Engineer: The target is a bacterial thioredoxin-dependent peroxiredoxin.

Target sequence: MSWLWSDPLPVGTQAPDFSVSDEHGHPARLYNLRGHNVVLIFYPGDNTSVCRAQLCEFRDRWQQAKQRNTLVFGVNPGNAGSHISFREKNNLPFPLLIDAGRAIASSYQCNGLIVKRTVYLIDAKGVIRYAKRGKPSVEEVLAAAR

Starting minibinder sequence: SALYDALLAFARKHGLNPDKFPEFRSKARKVYNKLVREFGGDKKKALETLMRYMEDIKDDIIDWFN

Predicted complex (target, then binder):
Amino acid sequence: MSWLWSDPLPVGTQAPDFSVSDEHGHPARLYNLRGHNVVLIFYPGDNTSVCRAQLCEFRDRWQQAKQRNTLVFGVNPGNAGSHISFREKNNLPFPLLIDAGRAIASSYQCNGLIVKRTVYLIDAKGVIRYAKRGKPSVEEVLAAAR
Amino acid sequence: SALYDALLAFARKHGLNPDKFPEFRSKARKVYNKLVREFGGDKKKALETLMRYMEDIKDDIIDWFN
């Protein structure tokens, strides 16, 4: 019952660890990303209009993320081929993680009928500093990068 | 069935792509079945809950199944 209307994990929570591959088979483990801010963009599906717009806004502000020592990852259960196509068609400069079985989405309270659209910013020590449902502006998200 | 009729009405109300209706139905049925178990077999409560949930996230459903 609560899983249908769960909120994002609270700010100040230690971000749950994960170990998965991106669309090109490169490993990504959150614990190994200490020292960087990390943005996780949970999105419902590759190549949908809203998902494209949201991820393209992060692409368009890529220099701002780099200036704040911030890595960006899309998170969705789509397979490698779907992610490669989505990333290439939209010139996305950041990886798309293969969240098969929605394990990451579940631990971040983003699972539902479809993945719940959510943005987290995790600081360099692995602590959640921003969490919001929907499509917040990139500037709002990056303002939490310290 | 009551579930099928409700899902079809939702799909028509929000203009979901008919070609994607089988996938929408499959995903919604999985949530419905979980709700039936959580409500001790109460199918009416499960259906009401599912429909309220889908309205709450309708914009993402429309985006996905458009």
């Amino acid at each position: 019952m609560s899983w249908l209307w769960s909120d994002p994990l609270p700010v100040g929570t230690q971000a749950p660890d994960f170990s998965v591959s991106d669309e090109h088979g490169h490993p990504a483990r959150l614990y190994n990303l200490r020292g960087h801010n990390v943005v996780l963009i949970f999105y419902p599906g590759d190549n949908t209009s809203v998902c494209r717009a949201q991820l393209c806004e992060f692409r368009d502000r890529w220099q701002q993320a780099k200036q704040r020592n911030t890595l960006v990852f899309g998170v969705n259960p789509g397979n490698a081929g779907s992610h490669i196509s989505f990333r290439e068609k939209n010139n996305l400069p950041f990886p798309l993680l293969i969240d098969a079985g929605r394990a990451i989405a579940s631990s971040y309270q983003c699972n539902g009928l479809i993945v719940k659209r959510t943005v987290y910013l995790i600081d360099a020590k692995g602590v959640i500093r921003y969490a919001k449902r929907g499509k917040p502006s990139v500037e709002e998200v990056l303002a939490a990068a310290r | 069935s009551a579930l099928y009729d409700a899902l079809l009405a939702f799909a028509r109300k929000h203009g979901l792509n008919p070609d994607k209706f089988p996938e929408f139905r499959s995903k919604a049925r999985k949530v419905y079945n979980k709700l039936v178990r959580e409500f001790g077999g109460d199918k009416k409560k499960a259906l009401e809950t599912l429909m309220r949930y889908m309205e709450d996230i309708k914009d993402d459903i429309i985006d996905w199944f458009n």

Analyst: All structures and binding effects here come from computed predictions, not laboratory measurements.

Engineer: The first round mutates the binder from K to W at position 27 and Y to M at position 53. Is it predicted to retain less affinity than the starting design, our template?

Analyst: Yes, it retains less. K27, on helix 2, lay against target L113. Y53, on helix 3, covered target L4, W5 and L113 and hydrogen-bonded to the L113 backbone, which methionine's side chain cannot do. The variant cannot be placed reliably, so its contacts are unknown. The template stays.

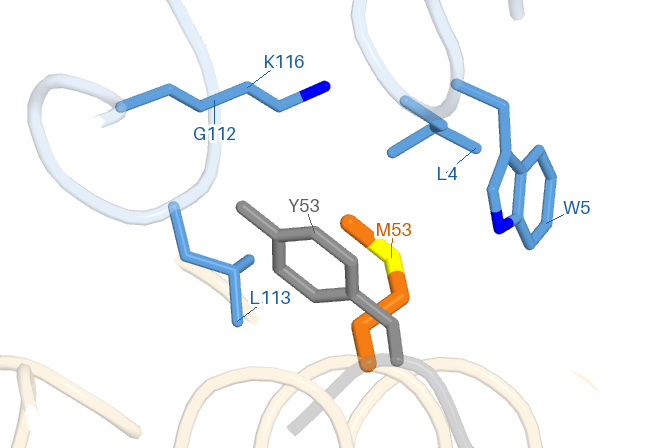
Y to M at position 53 near target L4, W5 and L113, with the old side chain gray, the new one orange and target residues blue. Only one of the repeated predictions is pictured each time, with dashes for its possible hydrogen bonds; the discussion ignores those that don't recur across predictions.

Engineer: Do K to E at position 34 and R to K at position 52 make the binder stickier?

Analyst: No, it is predicted to be about equally sticky. Position 34 still rests on target W3 and position 52 on target W5, though binder V31 loses W3. The contact at 34 survives a charge reversal, suggesting it relies on the side chain's carbon stem. Neither mutation is kept.

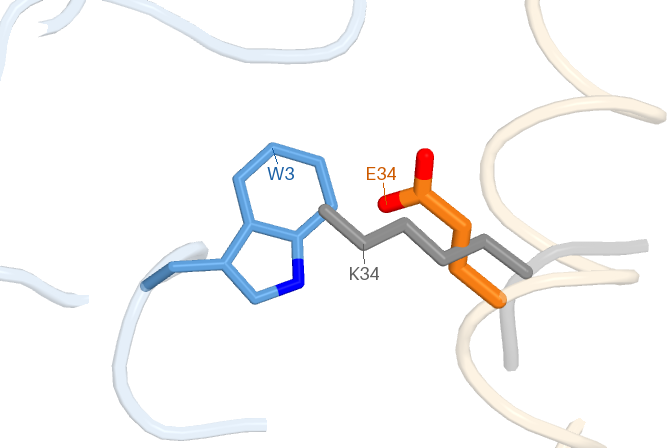
K to E at position 34 beside target W3.

Engineer: With D to Y at position 60 and W to T at position 64, does the binder lose affinity?

Analyst: Yes, predicted affinity is lost. D60 touched target P44 and formed a salt bridge with target R117, whereas tyrosine merely leans on R117. W64 spanned target P44, G45, T48 and I114, but the small threonine reaches only I114. Either loss could matter, and the template stands.

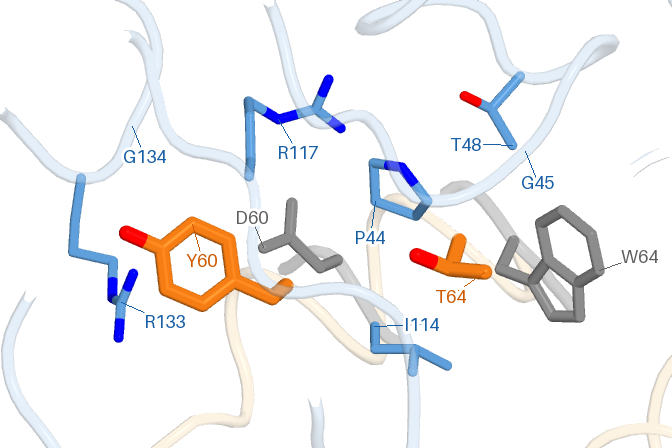
W to T at position 64 and D to Y at position 60 near target P44, G45, T48, I114 and R117.

Engineer: How do E to A at position 38 and M to R at position 54 affect the thermodynamic favourability of binding?

Analyst: It is predicted to go down. E38 touched target M1 and hydrogen-bonded to target W3, a bond alanine cannot make. M54 lay on target L113, a greasy neighbour for a charged arginine. Both are plausible costs, but no dependable complex emerges to tell them apart. We keep neither.

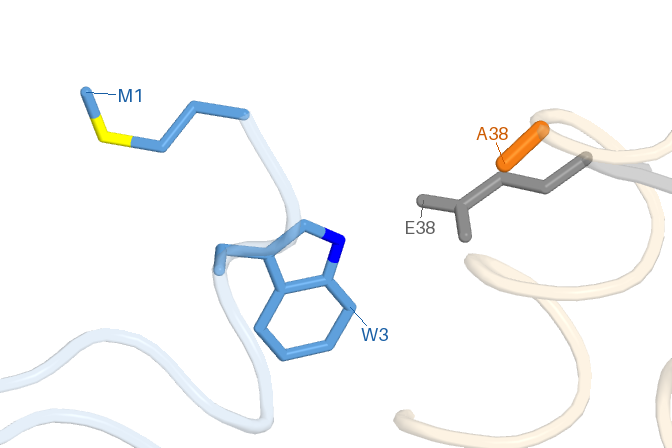
E to A at position 38 near target M1 and W3.

Engineer: Take K to E at position 27, A to Y at 28, I to M at 57 and D to N at 63. Is less affinity retained?

Analyst: Yes, far less is predicted, and the binding arrangement is uncertain. Binder K27, A28 and I57 all bordered target L113. D63 hydrogen-bonded to target T48 and the backbone of S49 and V50, and paired with R117. Asparagine removes that charge, though the other mutations may share the blame. All are dropped.

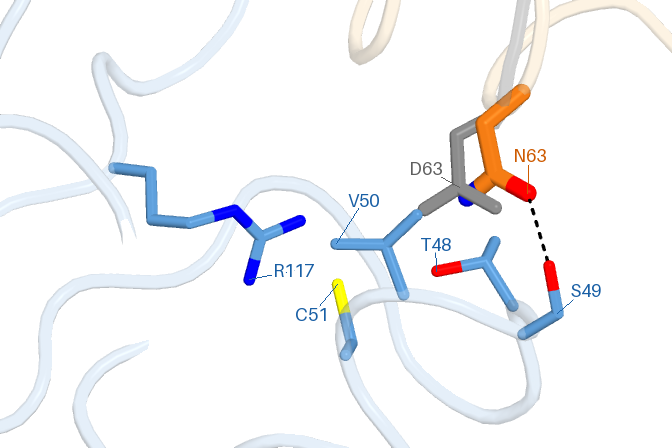
D to N at position 63 near target T48, S49, V50 and R117.

Engineer: Do E to R at position 38, T to A at 49, I to V at 57 and D to L at 63 make it stickier?

Analyst: No, much less sticky in the prediction, with no trustworthy placement. Leucine cannot supply D63's hydrogen bonds. The variant also replaces E38, which bonded to target W3, and shortens T49, which touched target W5, and I57. Their effects cannot be separated, and the template holds.

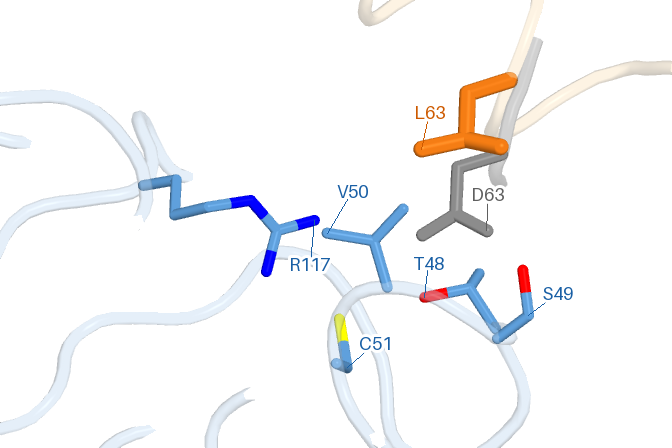
D to L at position 63 near target T48, S49, V50 and R117.

Engineer: Does K to L at position 27, with Y to M at position 53, lose affinity?

Analyst: No, predicted affinity is about preserved. L27 keeps the contact with target L113 without putting a positive charge near target R102. M53 holds target L4 and W5 but gives up L113 and the backbone bond. Binder I61 picks up L113, while F65 leaves target I114. This differs from round one only at 27, so leucine is favoured over tryptophan there, at least alongside M53. The template is unchanged.

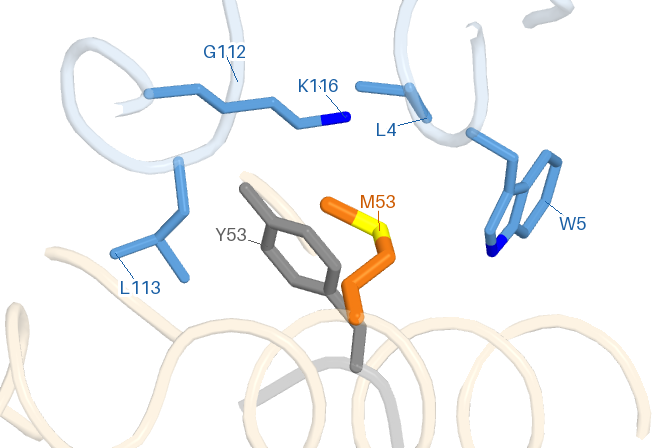
Y to M at position 53 near target L4, W5, L113 and K116.

Engineer: What do D to N at position 56 and I to W at position 61 do to the favourability of binding?

Analyst: The computed favourability goes down. D56 hydrogen-bonded to target W5, and I61 only grazed target I114. Asparagine may weaken that bond, or tryptophan may crowd the interface, but the modelled complex is too uncertain to say. Both are set aside.

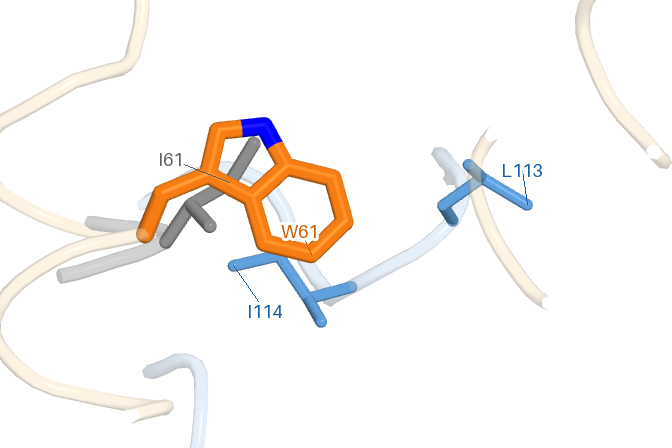
I to W at position 61 near target L113 and I114.

Engineer: With A to L at position 28 and D to T at position 60, is less affinity retained?

Analyst: Yes, the prediction is far less, with no reliable binding mode. A28 just brushed target L113, where a larger residue may not fit. Threonine at 60 lacks the charge to pair with target R117. Either could be responsible, and neither is kept.

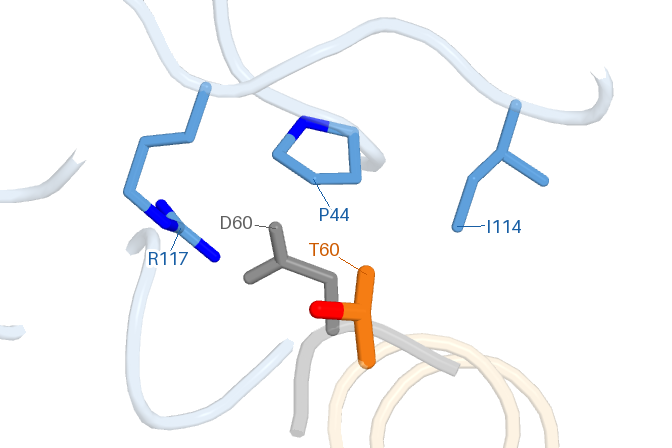
D to T at position 60 near target P44, I114 and R117.

Engineer: Do D to L at position 56 and F to L at position 65 make it stickier?

Analyst: No, it is modelled as less sticky. L56 only skims target W5, where aspartate made a hydrogen bond, and L65 lets go of target I114. Binder E38 gains a bond to target S2, but Y53 no longer rests on target L113, and W64 slips off target P44 and G45. That looser fit may explain the drop. The template remains.

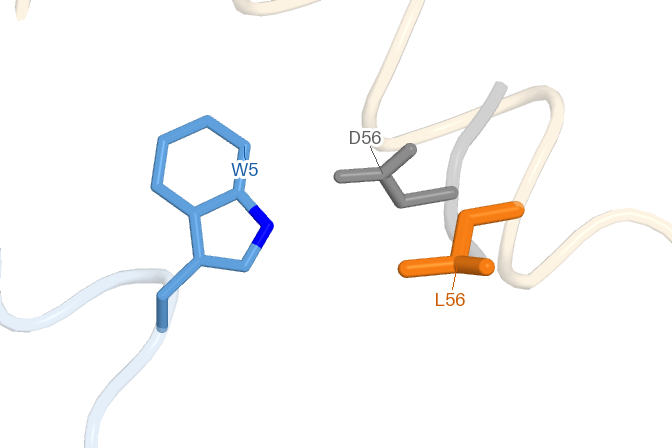
D to L at position 56 beside target W5.

Engineer: Is affinity lost with A to V at position 28, Y to F at 53, D to H at 60 and I to F at 61?

Analyst: Yes, a great deal of predicted affinity is lost. F53 lacks tyrosine's hydroxyl, H60 lacks the negative charge facing target R117, and V28 and F61 add bulk near target L113 and I114. With no convincing complex, these remain possible causes only. None carries forward.

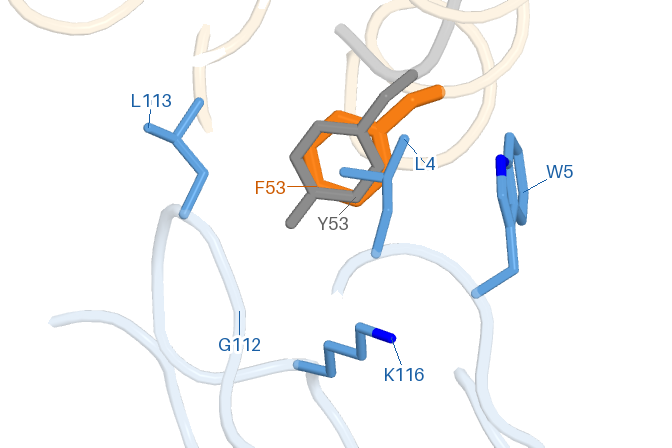
Y to F at position 53 near target L4, W5 and L113.

Engineer: How is favourability affected by K to L at position 27, V to T at 31, I to Q at 57 and D to E at 59?

Analyst: It is predicted to go up. D59 had no lasting contact, but the longer E59 touches target V50 and forms a salt bridge with target K135. L27 stays on target L113 and removes the like charge near R102. T31 keeps target W3 and L4 but leaves L113, and Q57 just brushes target K116.

Elsewhere, binder T49 loses W5, D63 loses its R117 bridge and F65 loses I114. Better charge matching may outweigh those losses, though no mutation is isolated. This becomes the template.

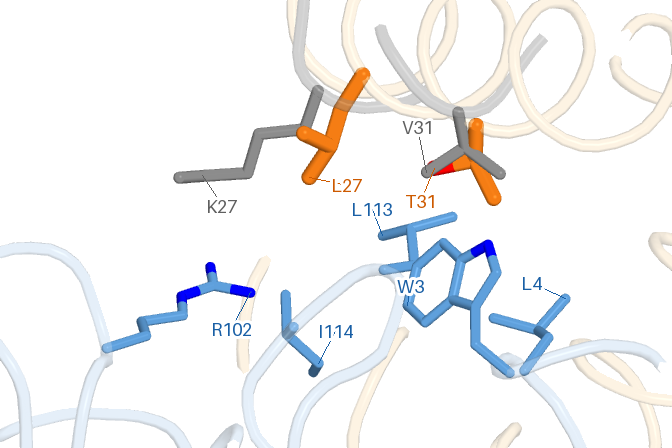
V to T at position 31 and K to L at position 27 near target W3, L4, R102 and L113.

Engineer: With R to L at position 52 and D to K at position 60, is less affinity retained than in that template?

Analyst: Yes, far less is predicted. L52 hardly reaches target W5, where arginine rested. K60 loses target P44 and the R117 salt bridge, and only grazes I114. Binder Y53 also loses its backbone bond to target L113, and contacts gained elsewhere do not compensate. Replacing an arginine's acidic partner with a positive charge is a likely cost. Both mutations are dropped.

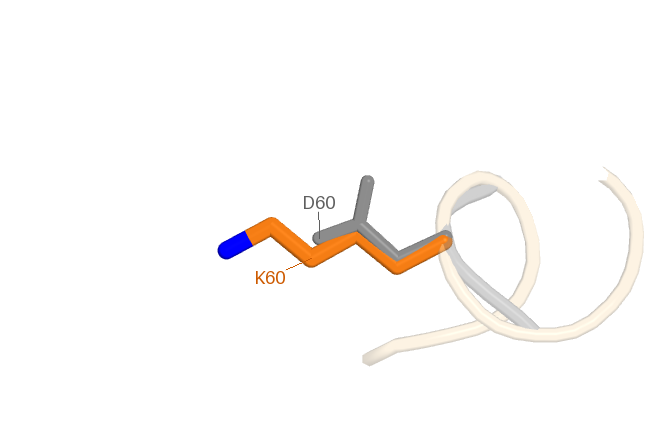
D to K at position 60, with the old binder laid onto the new pose and no target residue near enough to draw.

Engineer: Do K to E at position 34 and W to F at position 64 make it stickier?

Analyst: Yes, it is predicted to be stickier. F64 covers target P44, G45 and I114 just as tryptophan did in the template, so the smaller ring appears sufficient, where threonine reached only I114. E34 touches target W3 more lightly than lysine, and binder E59 leaves target V50. These contacts do not explain the gain. Both mutations join the template.

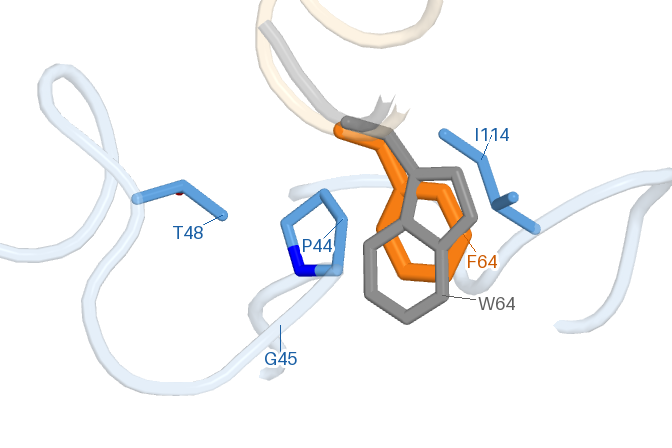
W to F at position 64 near target P44, G45, T48 and I114.

Engineer: Does T to S at position 31, with D to E at position 63, lose affinity?

Analyst: Yes, the predicted loss is large. S31 leaves target L4 and only skims W3. E63 still bonds to the backbone of target S49 and V50, but trades the T48 hydrogen bond for one to S49. Binder E59 loses its bridge to target K135. The longer acid may shift helix 3, although the missing methyl at 31 could also matter. The template stays.

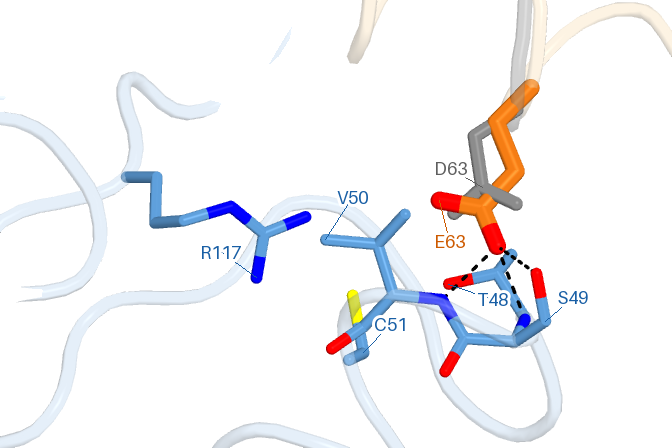
D to E at position 63 near target T48, S49 and V50.

Engineer: How does favourability respond to E to D at position 34, R to W at 52, D to E at 60 and D to G at 63?

Analyst: It goes down sharply in the prediction. D34 still grazes target W3, and W52 still rests on target W5. E60 keeps the bridge to target R117 but loses P44. G63 gives up all of aspartate's contacts with target T48, S49 and V50, and the E59 bridge to target K135 goes too. Position 63 is the likeliest cause, though it is not isolated. Nothing is kept.

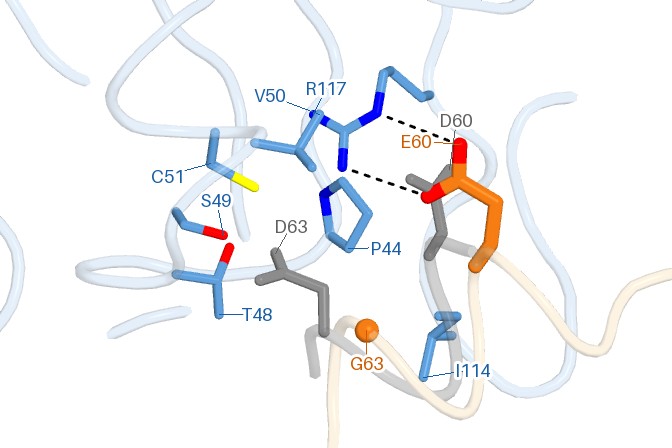
D to E at position 60 and D to G at position 63 near target P44, T48, S49, V50 and R117.

Engineer: With E to M at position 34 and D to Q at position 60, is less affinity retained?

Analyst: Yes, less is predicted. M34 sits more fully on target W3, but neutral Q60 loses target P44 and R117 and only brushes I114. Binder E59 loses target K135, and D63 its bond to the target V50 backbone. This suggests D60 helps seat its neighbours. The template holds.

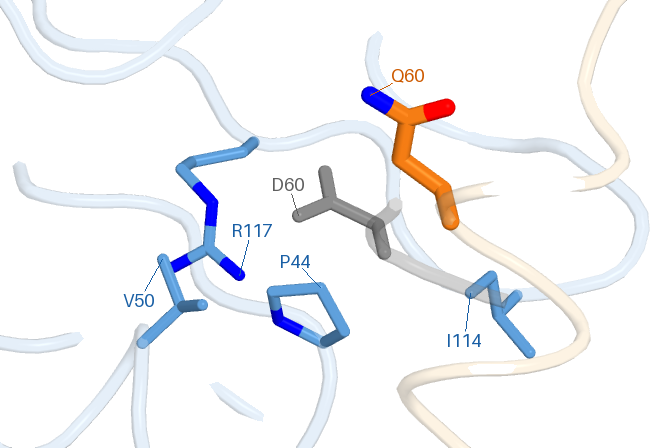
D to Q at position 60 near target P44, V50, I114 and R117.

Engineer: Do R to Y at position 25 and K to L at position 58 make it stickier?

Analyst: Yes, stickier by prediction. Neither position, on helices 2 and 3 respectively, makes a lasting target contact before or after. However, binder Y53 gains target K116, and F65 returns to target I114. The effect may be indirect, through helix packing or reduced positive charge. Both mutations enter the template.

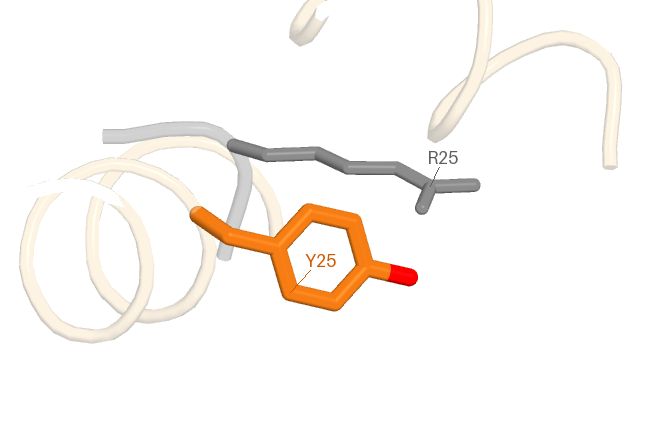
R to Y at position 25, with no target residue near enough to draw.

Engineer: Is affinity lost with F to N at position 39 and D to A at position 56?

Analyst: No, predicted affinity is roughly preserved. N39 gives up phenylalanine's contact with target M1. D56 no longer has a steady contact in this template, while A56 settles against target W5. The changes may offset each other, or both may be minor. Neither is adopted.

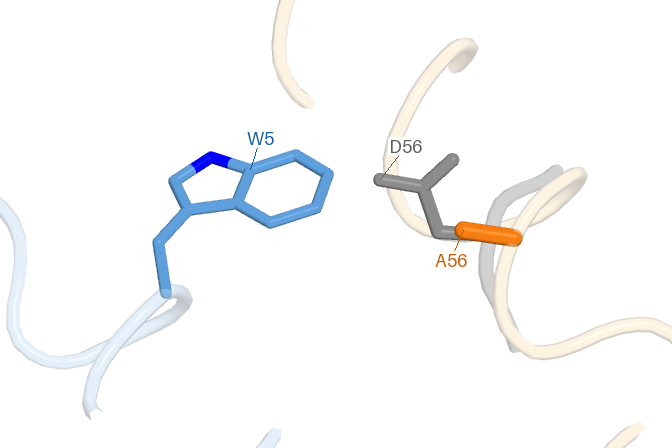
D to A at position 56 beside target W5.

Engineer: Which design is best overall?

Analyst: The template from round eighteen, which carries Y25, L27, T31, E34, Q57, L58, E59 and F64. It is predicted to bind far better than the start, with a confidently modelled interface.

Its sequence: SALYDALLAFARKHGLNPDKFPEFYSLARKTYNELVREFGGDKKKALETLMRYMEDQLEDIIDFFN

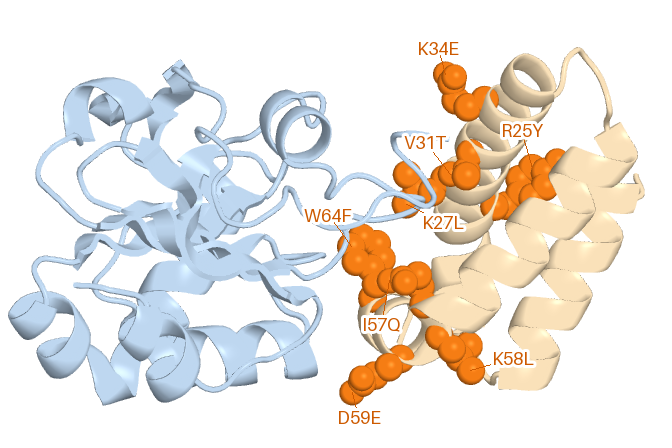
The whole final complex, with the target pale blue, the binder pale orange and side chains that differ from the start as orange spheres.

Engineer: So what does this target want from a binder?

Analyst: The predictions favour acids on helix 3 beside a hydrophobic patch. Binder D63 hydrogen-bonds to target T48 and the backbone of S49 and V50, at the start of a helix, where exposed backbone NH groups suit a carboxylate. D60 pairs with target R117, and E59 with target K135. Every variant replacing D60 or D63 fared worse, even with glutamate, though always alongside other mutations.

They also favour an aromatic ring at binder position 64, over target P44, G45 and I114. Binder L27, Y53, M54 and F65 surround target L113, with Y53 bonding to its backbone. Binder T31, L35, E38 and F39 hold the target's N-terminal M1, W3 and L4, while position 34 accepts either charge.

The changes to avoid are chiefly losing or lengthening the aspartates at 60 and 63, and putting a small residue at 64. Tryptophan at 27 also looks unfavourable, as does extra bulk at 28 or 61, though that last evidence comes only from combined mutations with uncertain structures.